The target was an HPt domain-containing protein from a Gammaproteobacteria bacterium.

Target sequence: MEGRPLDSVLDSEALDTIKSLEQPGTPSLLKRVIDTYLETSAPLVETISRSTQEKNAEDLLQSSHSLKSSSANVGAKRLAGLCAELESFARDEQLDDLVGRAEVVSKEYGLVVEALQVELSNIQE

Starting antibody Fv, numbered sequentially along each chain: VH: EVQLVQSGAEVKKPGESLKISCKGSGYDFTEYPTGWVRQMPGKGLEWMGIIIPALDFIRYSPSFQGQVTISADKSISTAYLQWSSLKASDTAMYYCARAELPTNALDFWGQGTLVTVSS VL: DIQMTQSPSSLSASVGDRVTITCRASQSISSSLNWYQQKPGKAPKLLIYAASTLQSGVPSRFSGSGSGTDFTLTISSLQPEDFATYYCQQNYKAPYTFGQGTKVEVK

In silico complex, binder last:
């Protein structure tokens, strides 16, 4: 999806739910959630790309499952959906011609990272 | 096939310690918050707090802050609720439940653990 | 803390009745309101989240409405399995407080 506005990449309801747990006078939970996502998600995207090239069903299943879950948690619904499709293909061991799908994941991930970095810049501590 | 299975009923005396458990299965336990809810006999539901295991994050209701300890062991997909010194007023049913994001609604519940504290 | 007040505390109804339960928040919670059903001896069950969204597997006779401070759970035609206690809960700001409950009893 080319030309998507950044404010449509993340579900704001997911971010608001994270904020609802925050306690005044403590470090931002939202910042912690985003930082953790950014630290852990890049290796998962790399593993997805490599696993589709190498047709490694186990690595694809594990990495797509993990990225699906973490992306849903930060409101990245489209990325989570793309990962769910790869997870399904990996579970069924239908690994033919998935490199293109992994490229779409990488492109959407780039948008998610950019949107989350905007969210980080808006957090004052 | 999401399930939360809690440890069995407990009969305790005041002053004793207790740790009850809640094991999640059929989902990635570490990615979902787990909440704890108390129900005193004949009374309504009380939100005690929530843990997000992936973040080692815990938020207590002020009414329970310092009264109980919420924790988790990610390696066995289990959340815990713990008292260092039980009181008779701790007699209640205790539920764990999974919180779904982004809604944070409690979408799957354990069967409950009845804790009875009497001398 | 946000206080949630349910009305009525109990009601008697017959199968087929339209049942309405209200929940009022002490401050605006936007649409961050959940409804749960609890039958005797059982764990609560999520019915409605985000004020009006039906949880998967919940019969369409259940509906939720409202935003801000005033919310309503409606059962359009009460069935025998609907005799239970109903709780609202806000998840706008922790602590995620529950209402005191509404018991729906056989008339």
């Amino acid at each position: 999806m080319e030309g998507r506005p950044l404010d449509s990449v993340l579900d704001s309801e997911a971010l608001d739910t994270i904020k609802s747990l925050e306690q005044p006078g403590t470090p931002s939970l939202l910042k912690r959630v985003i930082d953790t996502y950014l630290e852990t998600s890049a290796p998962l995207v790399e593993t997805i790309s490599r696993s589709t090239q190498e047709k490694n069903a186990e690595d694809l299943l594990q990495s797509s499952h993990s990225l699906k879950s973490s992306s849903a948690n930060v409101g990245a619904k489209r990325l989570a959906g793309l990962c769910a499709e790869l997870e399904s293909f990996a579970r069924d061991e239908q690994l033919d011609d998935l490199v293109g799908r992994a490229e779409v994941v990488s492109k959407e991930y780039g948008l998610v990272v950019e949107a989350l970095q905007v969210e980080l810049s808006n957090i004052q501590e | 096939e999401v399930q939360l299975v809690q440890s069995g009923a407990e009969v305790k005396k005041p002053g004793e310690s207790l740790k009850i458990s809640c094991k999640g299965s059929g989902y990635d336990f570490t990615e979902y918050p787990t909440g704890w809810v108390r129900q005193m006999p004949g009374k309504g539901l009380e939100w005690m707090g929530i843990i997000i295991p992936a973040l080692d994050f815990i938020r207590y209701s002020p009414s329970f802050q310092g009264q109980v300890t919420i924790s988790a062991d990610k390696s066995i997909s289990t959340a815990y609720l713990q008292w260092s010194s039980l009181k008779a007023s701790d007699t209640a049913m205790y539920y764990c439940a999974r919180a779904e994001l982004p809604t944070n609604a409690l979408d799957f519940w354990g069967q409950g653990t009845l804790v009875t504290v009497s001398s | 803390d946000i206080q949630m007040t349910q009305s009525p505390s109990s009601l008697s109804a017959s199968v087929g009745d339209r049942v309405t339960i209200t929940c009022r928040a002490s401050q605006s919670i936007s649409s961050s309101l959940n409804w749960y059903q609890q039958k005797p001896g059982k764990a609560p069950k999520l019915l409605i989240y985000a004020a009006s969204t039906l949880q998967s597997g919940v019969p369409s006779r259940f509906s939720g409405s409202g935003s801000g401070t005033d919310f309503t759970l409606t059962i359009s035609s009460l069935q025998p399995e609907d005799f239970a206690t109903y709780y609202c809960q806000q998840n706008y700001k922790a602590p995620y407080t529950f209402g005191q409950g509404t018991k729906v009893e056989v008339k």

All structures and binding changes here came from a computational model's predictions, not from observation.

## Step 1: Heavy 57

We began with heavy p.Phe57His, which was predicted to diminish binding sharply. In CDR-H2, phenylalanine had rested against target Leu21 and Leu29. Histidine kept the Leu29 contact and hydrogen-bonded to target Arg32 and the Leu21 backbone, but these bonds apparently could not substitute for a nonpolar ring between leucines. The starting design remained the reference, our best so far.

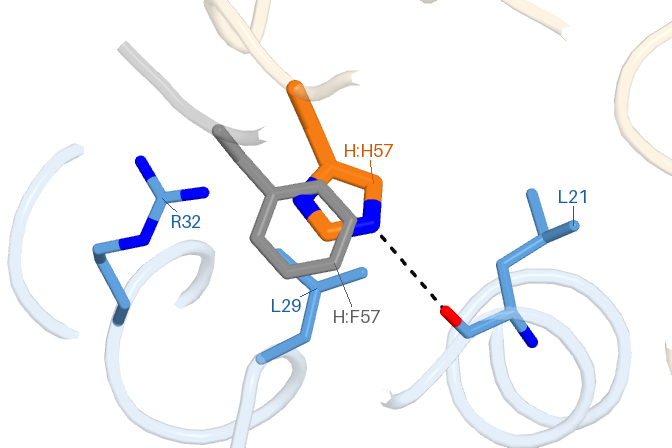
Heavy p.Phe57His, with the old side chain in gray, the new in orange, and target Leu21, Leu29 and Arg32 in blue. In every panel, a dashed line is a polar contact in that particular model; the discussion ignores those that don't recur across predictions.

## Step 2: Heavy 102

With heavy p.Pro102His, the modelled interaction got stronger. Like proline, this CDR-H3 histidine touched target Ala14 and made a backbone hydrogen bond to Thr17, but it also reached target Ala72 and Asn73. That wider coverage probably outweighed the packing lost at heavy Leu55. This became the reference.

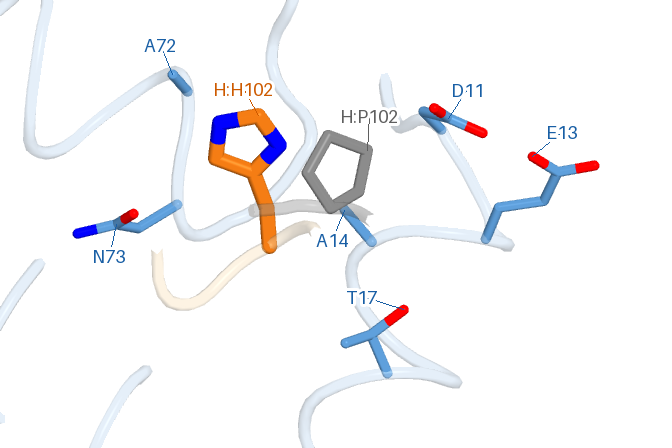
Heavy p.Pro102His with target Ala14, Thr17, Ala72 and Asn73.

## Step 3: Light 32

Next came light p.Ser32Arg, predicted to be harmless but no help. The CDR-L1 serine had no stable partner, whereas arginine formed a salt bridge with target Glu13 and a hydrogen bond to Thr17. Heavy Arg59 and Leu101 lost contacts, however, perhaps cancelling the benefit. The reference stood.

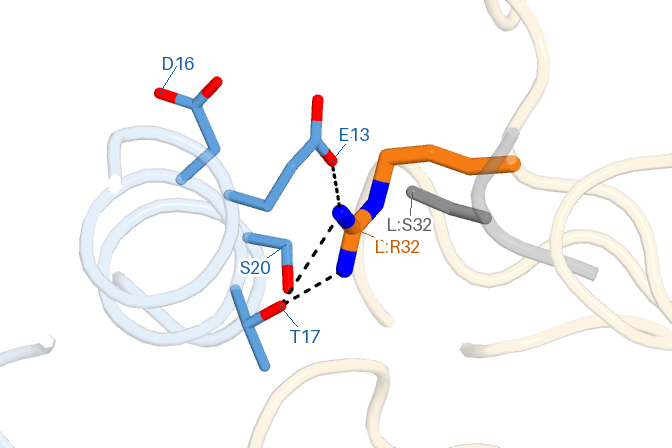
Light p.Ser32Arg beside target Glu13, Asp16, Thr17 and Ser20.

## Step 4: Heavy 55, light 92 and 96

Heavy p.Leu55Thr with light p.Tyr92Glu/p.Tyr96Ser gave a large predicted loss and was dropped. Previously, heavy Leu55 had made a backbone hydrogen bond to target Arg32. In CDR-L3, light Tyr92 had grazed target Ser20, while light Tyr96 hydrogen-bonded to that serine and leaned on target Leu21. The variant could not be placed reliably, so its contacts offered no explanation.

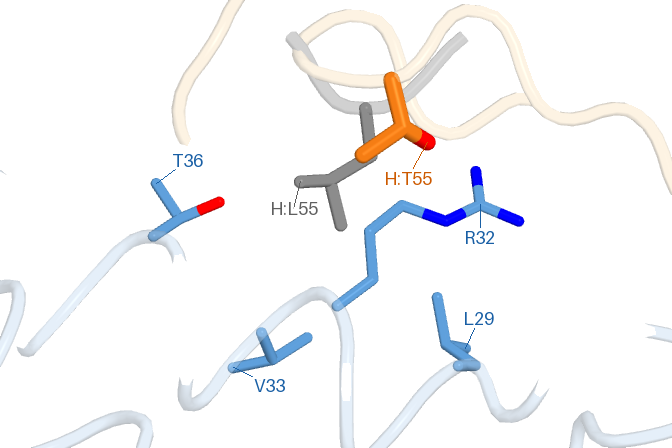
Heavy p.Leu55Thr, overlaid on the earlier design's pose, with target Leu29, Arg32, Val33 and Thr36.

## Step 5: Heavy 50, light 96

Heavy p.Ile50Ala with light p.Tyr96Gly left the antibody much less likely to bind, by the model, and was discarded. Both original side chains had met target Leu21, the isoleucine only faintly. Shrinking them may have uncovered that leucine, although the variant's position was too uncertain to tell.

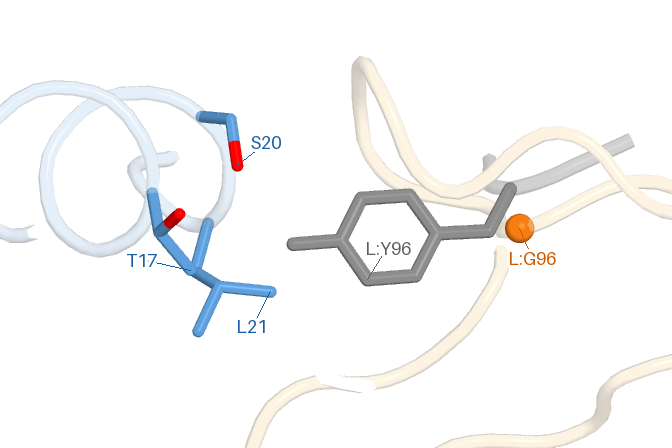
Light p.Tyr96Gly near target Thr17, Ser20 and Leu21.

## Step 6: Heavy 50, light 92

Predicted binding held steady with heavy p.Ile50Val and light p.Tyr92Phe. Valine settled against target Leu21, which isoleucine had only brushed, and phenylalanine stayed as marginal to target Ser20 as tyrosine had been. These conservative replacements seemed tolerated, but were not kept.

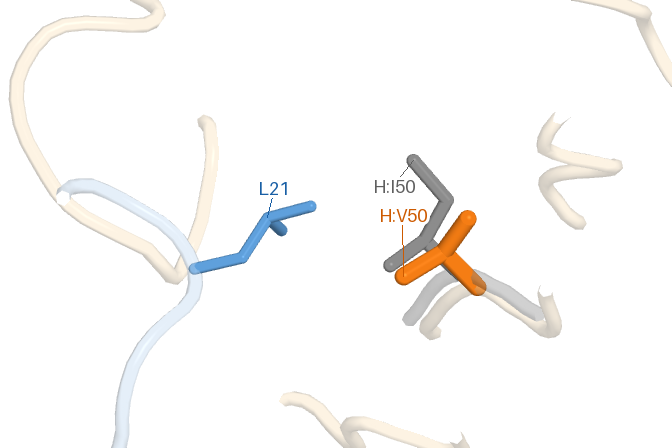
Heavy p.Ile50Val beside target Leu21.

## Step 7: Heavy 102 to 104

Heavy p.His102Pro/p.Thr103Asp/p.Asn104Leu was predicted to be harmful. Restoring proline gave up target Ala72 and Asn73, while aspartate, like threonine, hardly reached target Thr17. Leucine kept asparagine's Thr17 contact and added target Leu21. Step 2 made the missing histidine a plausible cause, though this combination could not establish that. The reference was unchanged.

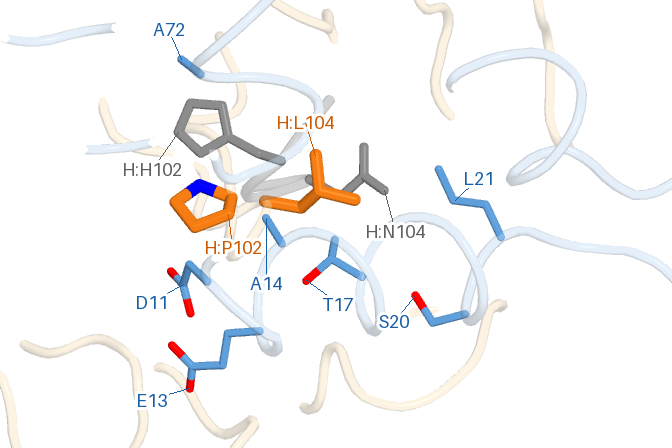
Heavy p.His102Pro/p.Asn104Leu with target Ala14, Thr17, Leu21 and Ala72.

## Step 8: Heavy 31

After heavy p.Glu31Tyr, the modelled interaction was about as strong as before. The CDR-H1 glutamate had no lasting contact in the reference, and tyrosine merely skimmed target Thr36 and Asn73, presumably too lightly to matter. The variant was set aside.

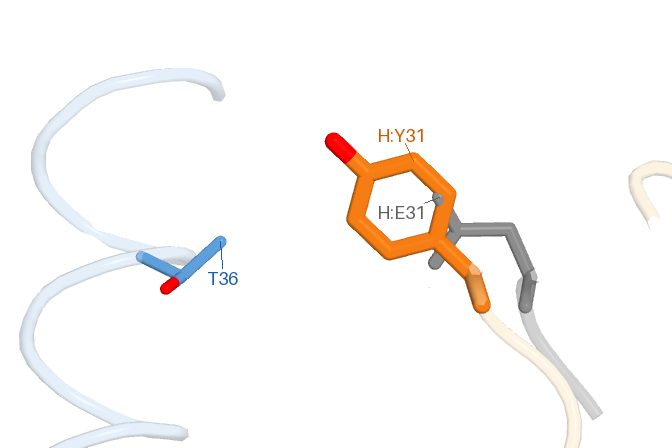
Heavy p.Glu31Tyr near target Thr36.

## Step 9: Heavy 59 and 101, light 96

Heavy p.Arg59Lys/p.Leu101Trp with light p.Tyr96Leu was predicted to diminish binding greatly and was rejected. Heavy Arg59 had hydrogen-bonded to the backbone of target Leu21 and Glu22 and touched Gln23. Heavy Leu101 had nestled among target Ile18, Val33 and Asn73. Tryptophan might have crowded that site, and light 96 lost its ring, but no trustworthy arrangement emerged to test either explanation.

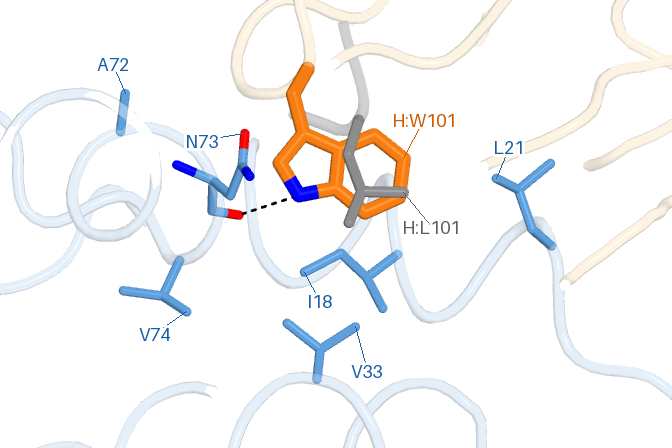
Heavy p.Leu101Trp among target Ile18, Leu21, Val33 and Asn73.

## Step 10: Heavy 59 and 101, light 92

The modelled interaction got much weaker with heavy p.Arg59Met/p.Leu101Met and light p.Tyr92Asp, so the reference stayed. Heavy Met101 retained leucine's partners, and light Asp92 still only grazed target Ser20. Heavy Met59 lay against target Leu21 and Gln23 but lacked arginine's hydrogen bonds to the target backbone. Losing those bonds may have mattered, although no replacement was tested separately.

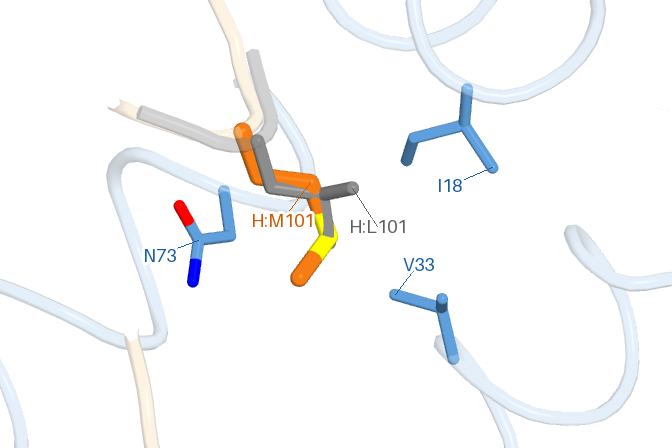
Heavy p.Leu101Met with target Ile18, Val33 and Asn73.

## Step 11: Heavy 29 and 31

Heavy p.Phe29Asp/p.Glu31Tyr brought a predicted gain and became the reference. Tyrosine now rested on target Thr36, where glutamate had made no stable contact, and heavy Asn104 gained a hydrogen bond to the target's Thr17 backbone. Heavy 29 had no steady target partner before or after. Since tyrosine alone had been neutral in step 8, aspartate seemed to help indirectly, perhaps by reshaping CDR-H1.

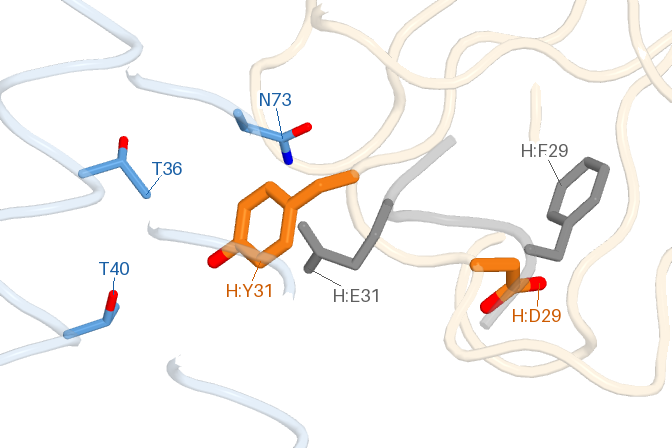
Heavy p.Phe29Asp/p.Glu31Tyr with target Thr36, Thr40 and Asn73.

## Step 12: Light 93, 94 and 96

Light p.Lys93Leu/p.Ala94Trp/p.Tyr96Leu was predicted to be very harmful and went no further. Light 93 lost its faint touch on target Ser20. Tryptophan still met target Leu21 but lacked alanine's backbone-to-backbone hydrogen bond with Ser20, and light Leu96 held neither target residue. Together, the replacements apparently loosened CDR-L3 from this helix.

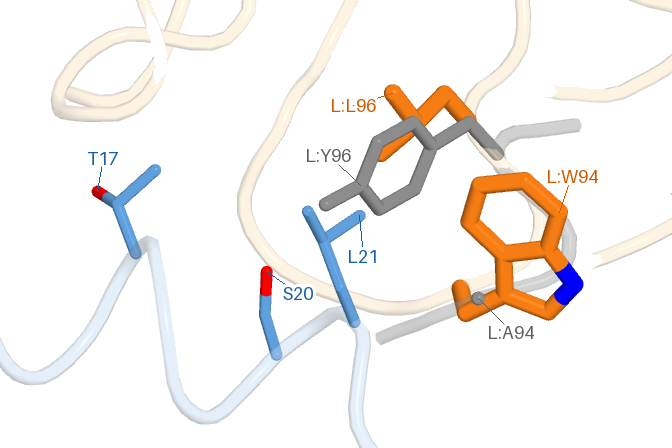
Light p.Ala94Trp/p.Tyr96Leu beside target Thr17, Ser20 and Leu21.

## Step 13: Heavy 104, light 32 and 96

Heavy p.Asn104Leu with light p.Ser32Arg/p.Tyr96Phe was predicted to boost binding, and all three entered the reference. Leucine traded asparagine's hydrogen bond for packing that spanned target Thr17 and Leu21. Unlike serine, arginine formed a salt bridge with target Glu13, hydrogen-bonded to its backbone and to Thr17, and lay along Asp16. Phenylalanine lost tyrosine's hydrogen bond but covered target Ser20 and Leu21. Both nonpolar burial and charge pairing could have contributed.

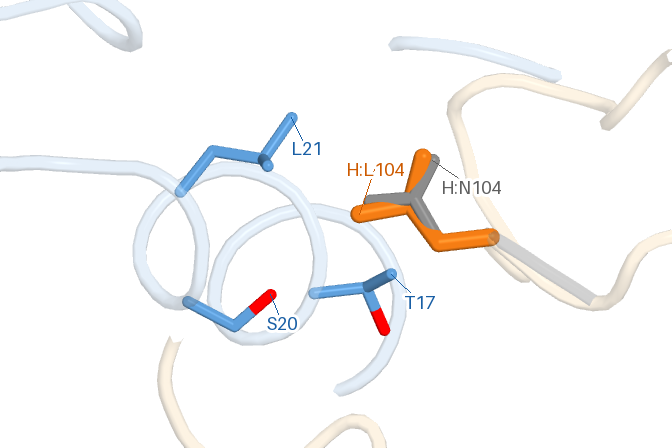
Heavy p.Asn104Leu with target Thr17, Ser20 and Leu21.

## Step 14: Heavy 31, light 32 and 96

The reversions heavy p.Tyr31Glu and light p.Arg32Ser/p.Phe96Tyr left the antibody about equally likely to bind, by the model, and were not adopted. Heavy 31 let go of target Thr36 and light 32 lost its partners, while light Tyr96 regained its hydrogen bond to target Ser20. This hinted that the retained heavy Leu104 had mattered in step 13, without isolating it.

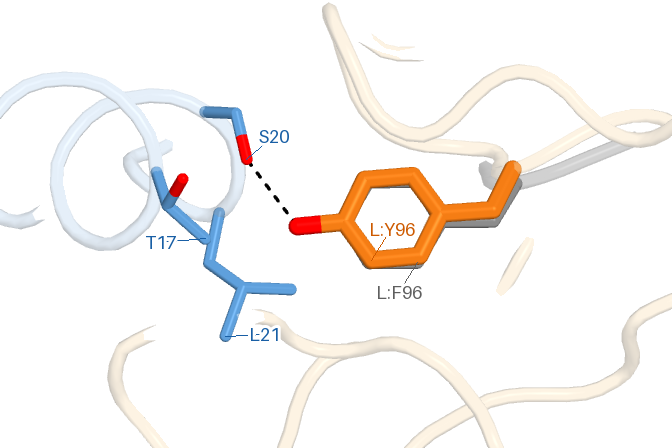
Light p.Phe96Tyr near target Thr17, Ser20 and Leu21.

## Step 15: Heavy 101

Heavy p.Leu101Val caused a steep predicted loss, so leucine stayed. Leucine had fitted against target Ile18, Val33 and Asn73, whereas valine scarcely reached Thr17 and Asn73. Heavy Ile50, Arg59 and His102 also lost contacts. Valine is nonpolar too, but shorter and branched nearer the backbone, so reach and shape probably mattered here.

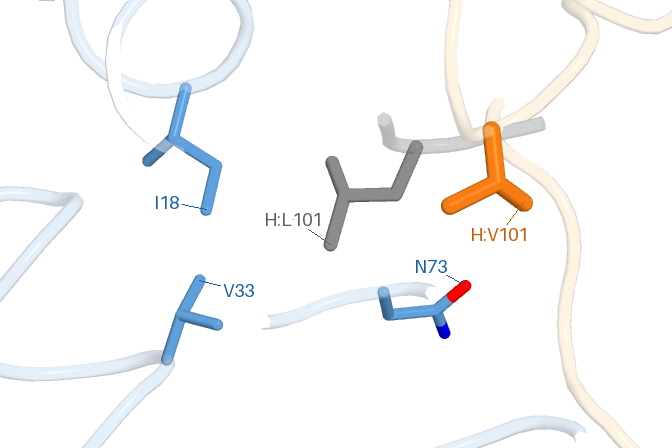
Heavy p.Leu101Val with target Ile18, Val33 and Asn73.

## Step 16: Heavy 55, light 92

Heavy p.Leu55Asn with light p.Tyr92Leu was predicted to be neutral. Asparagine preserved leucine's contacts with target Arg32, touched Val33, and hydrogen-bonded to Thr36 instead of resting on it. Light 92 remained marginal to target Ser20. Even new CDR-H1 contacts with target His65 and Ser66 brought no net predicted gain, and the reference held.

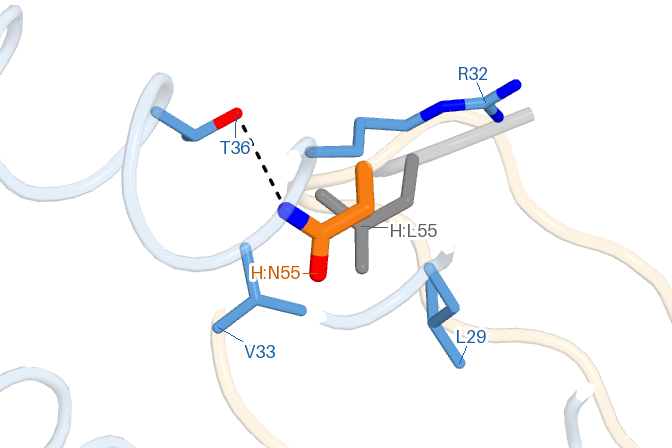
Heavy p.Leu55Asn beside target Leu29, Arg32, Val33 and Thr36.

## What the predictions favored

The best design came from step 13 and was far more likely to bind than the start, by the model, with a confidently predicted interface. It carried heavy p.Phe29Asp/p.Glu31Tyr/p.Pro102His/p.Asn104Leu and light p.Ser32Arg/p.Tyr96Phe.

Final sequence: VH: EVQLVQSGAEVKKPGESLKISCKGSGYDDTYYPTGWVRQMPGKGLEWMGIIIPALDFIRYSPSFQGQVTISADKSISTAYLQWSSLKASDTAMYYCARAELHTLALDFWGQGTLVTVSS VL: DIQMTQSPSSLSASVGDRVTITCRASQSISSRLNWYQQKPGKAPKLLIYAASTLQSGVPSRFSGSGSGTDFTLTISSLQPEDFATYYCQQNYKAPFTFGQGTKVEVK

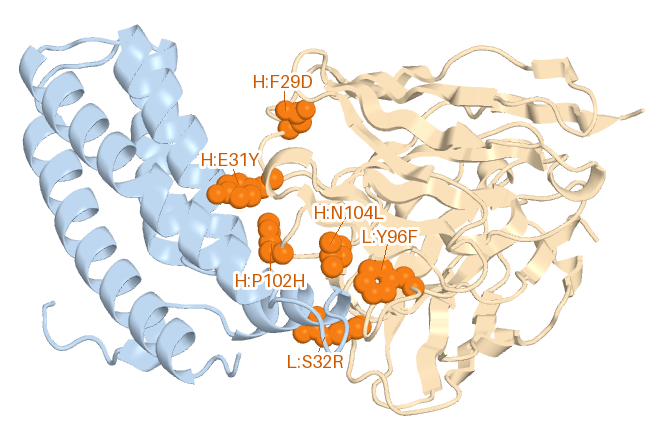
The whole final complex, with the target in pale blue, the binder in pale orange, and side chains differing from the start as orange spheres.

The predictions favored nonpolar cover around target Leu21: phenylalanine at heavy 57, isoleucine or valine at heavy 50, probably leucine at heavy 104, and tyrosine or phenylalanine at light 96. They preferred heavy Leu101 reaching target Ile18 and Val33, and heavy His102 spanning target Ala14, Ala72 and Asn73. Polar support came from heavy Arg59 on the target backbone, the backbone of light Ala94 at target Ser20, and the backbones of heavy 55 and 56 at target Arg32.

Heavy Asp29 with Tyr31 was predicted to be helpful, whereas light Arg32 seemed optional. The replacements to avoid were histidine at heavy 57 and valine at heavy 101. Every variant lacking heavy Arg59 or an aromatic ring at light 96 also showed a large predicted loss, though always alongside other replacements.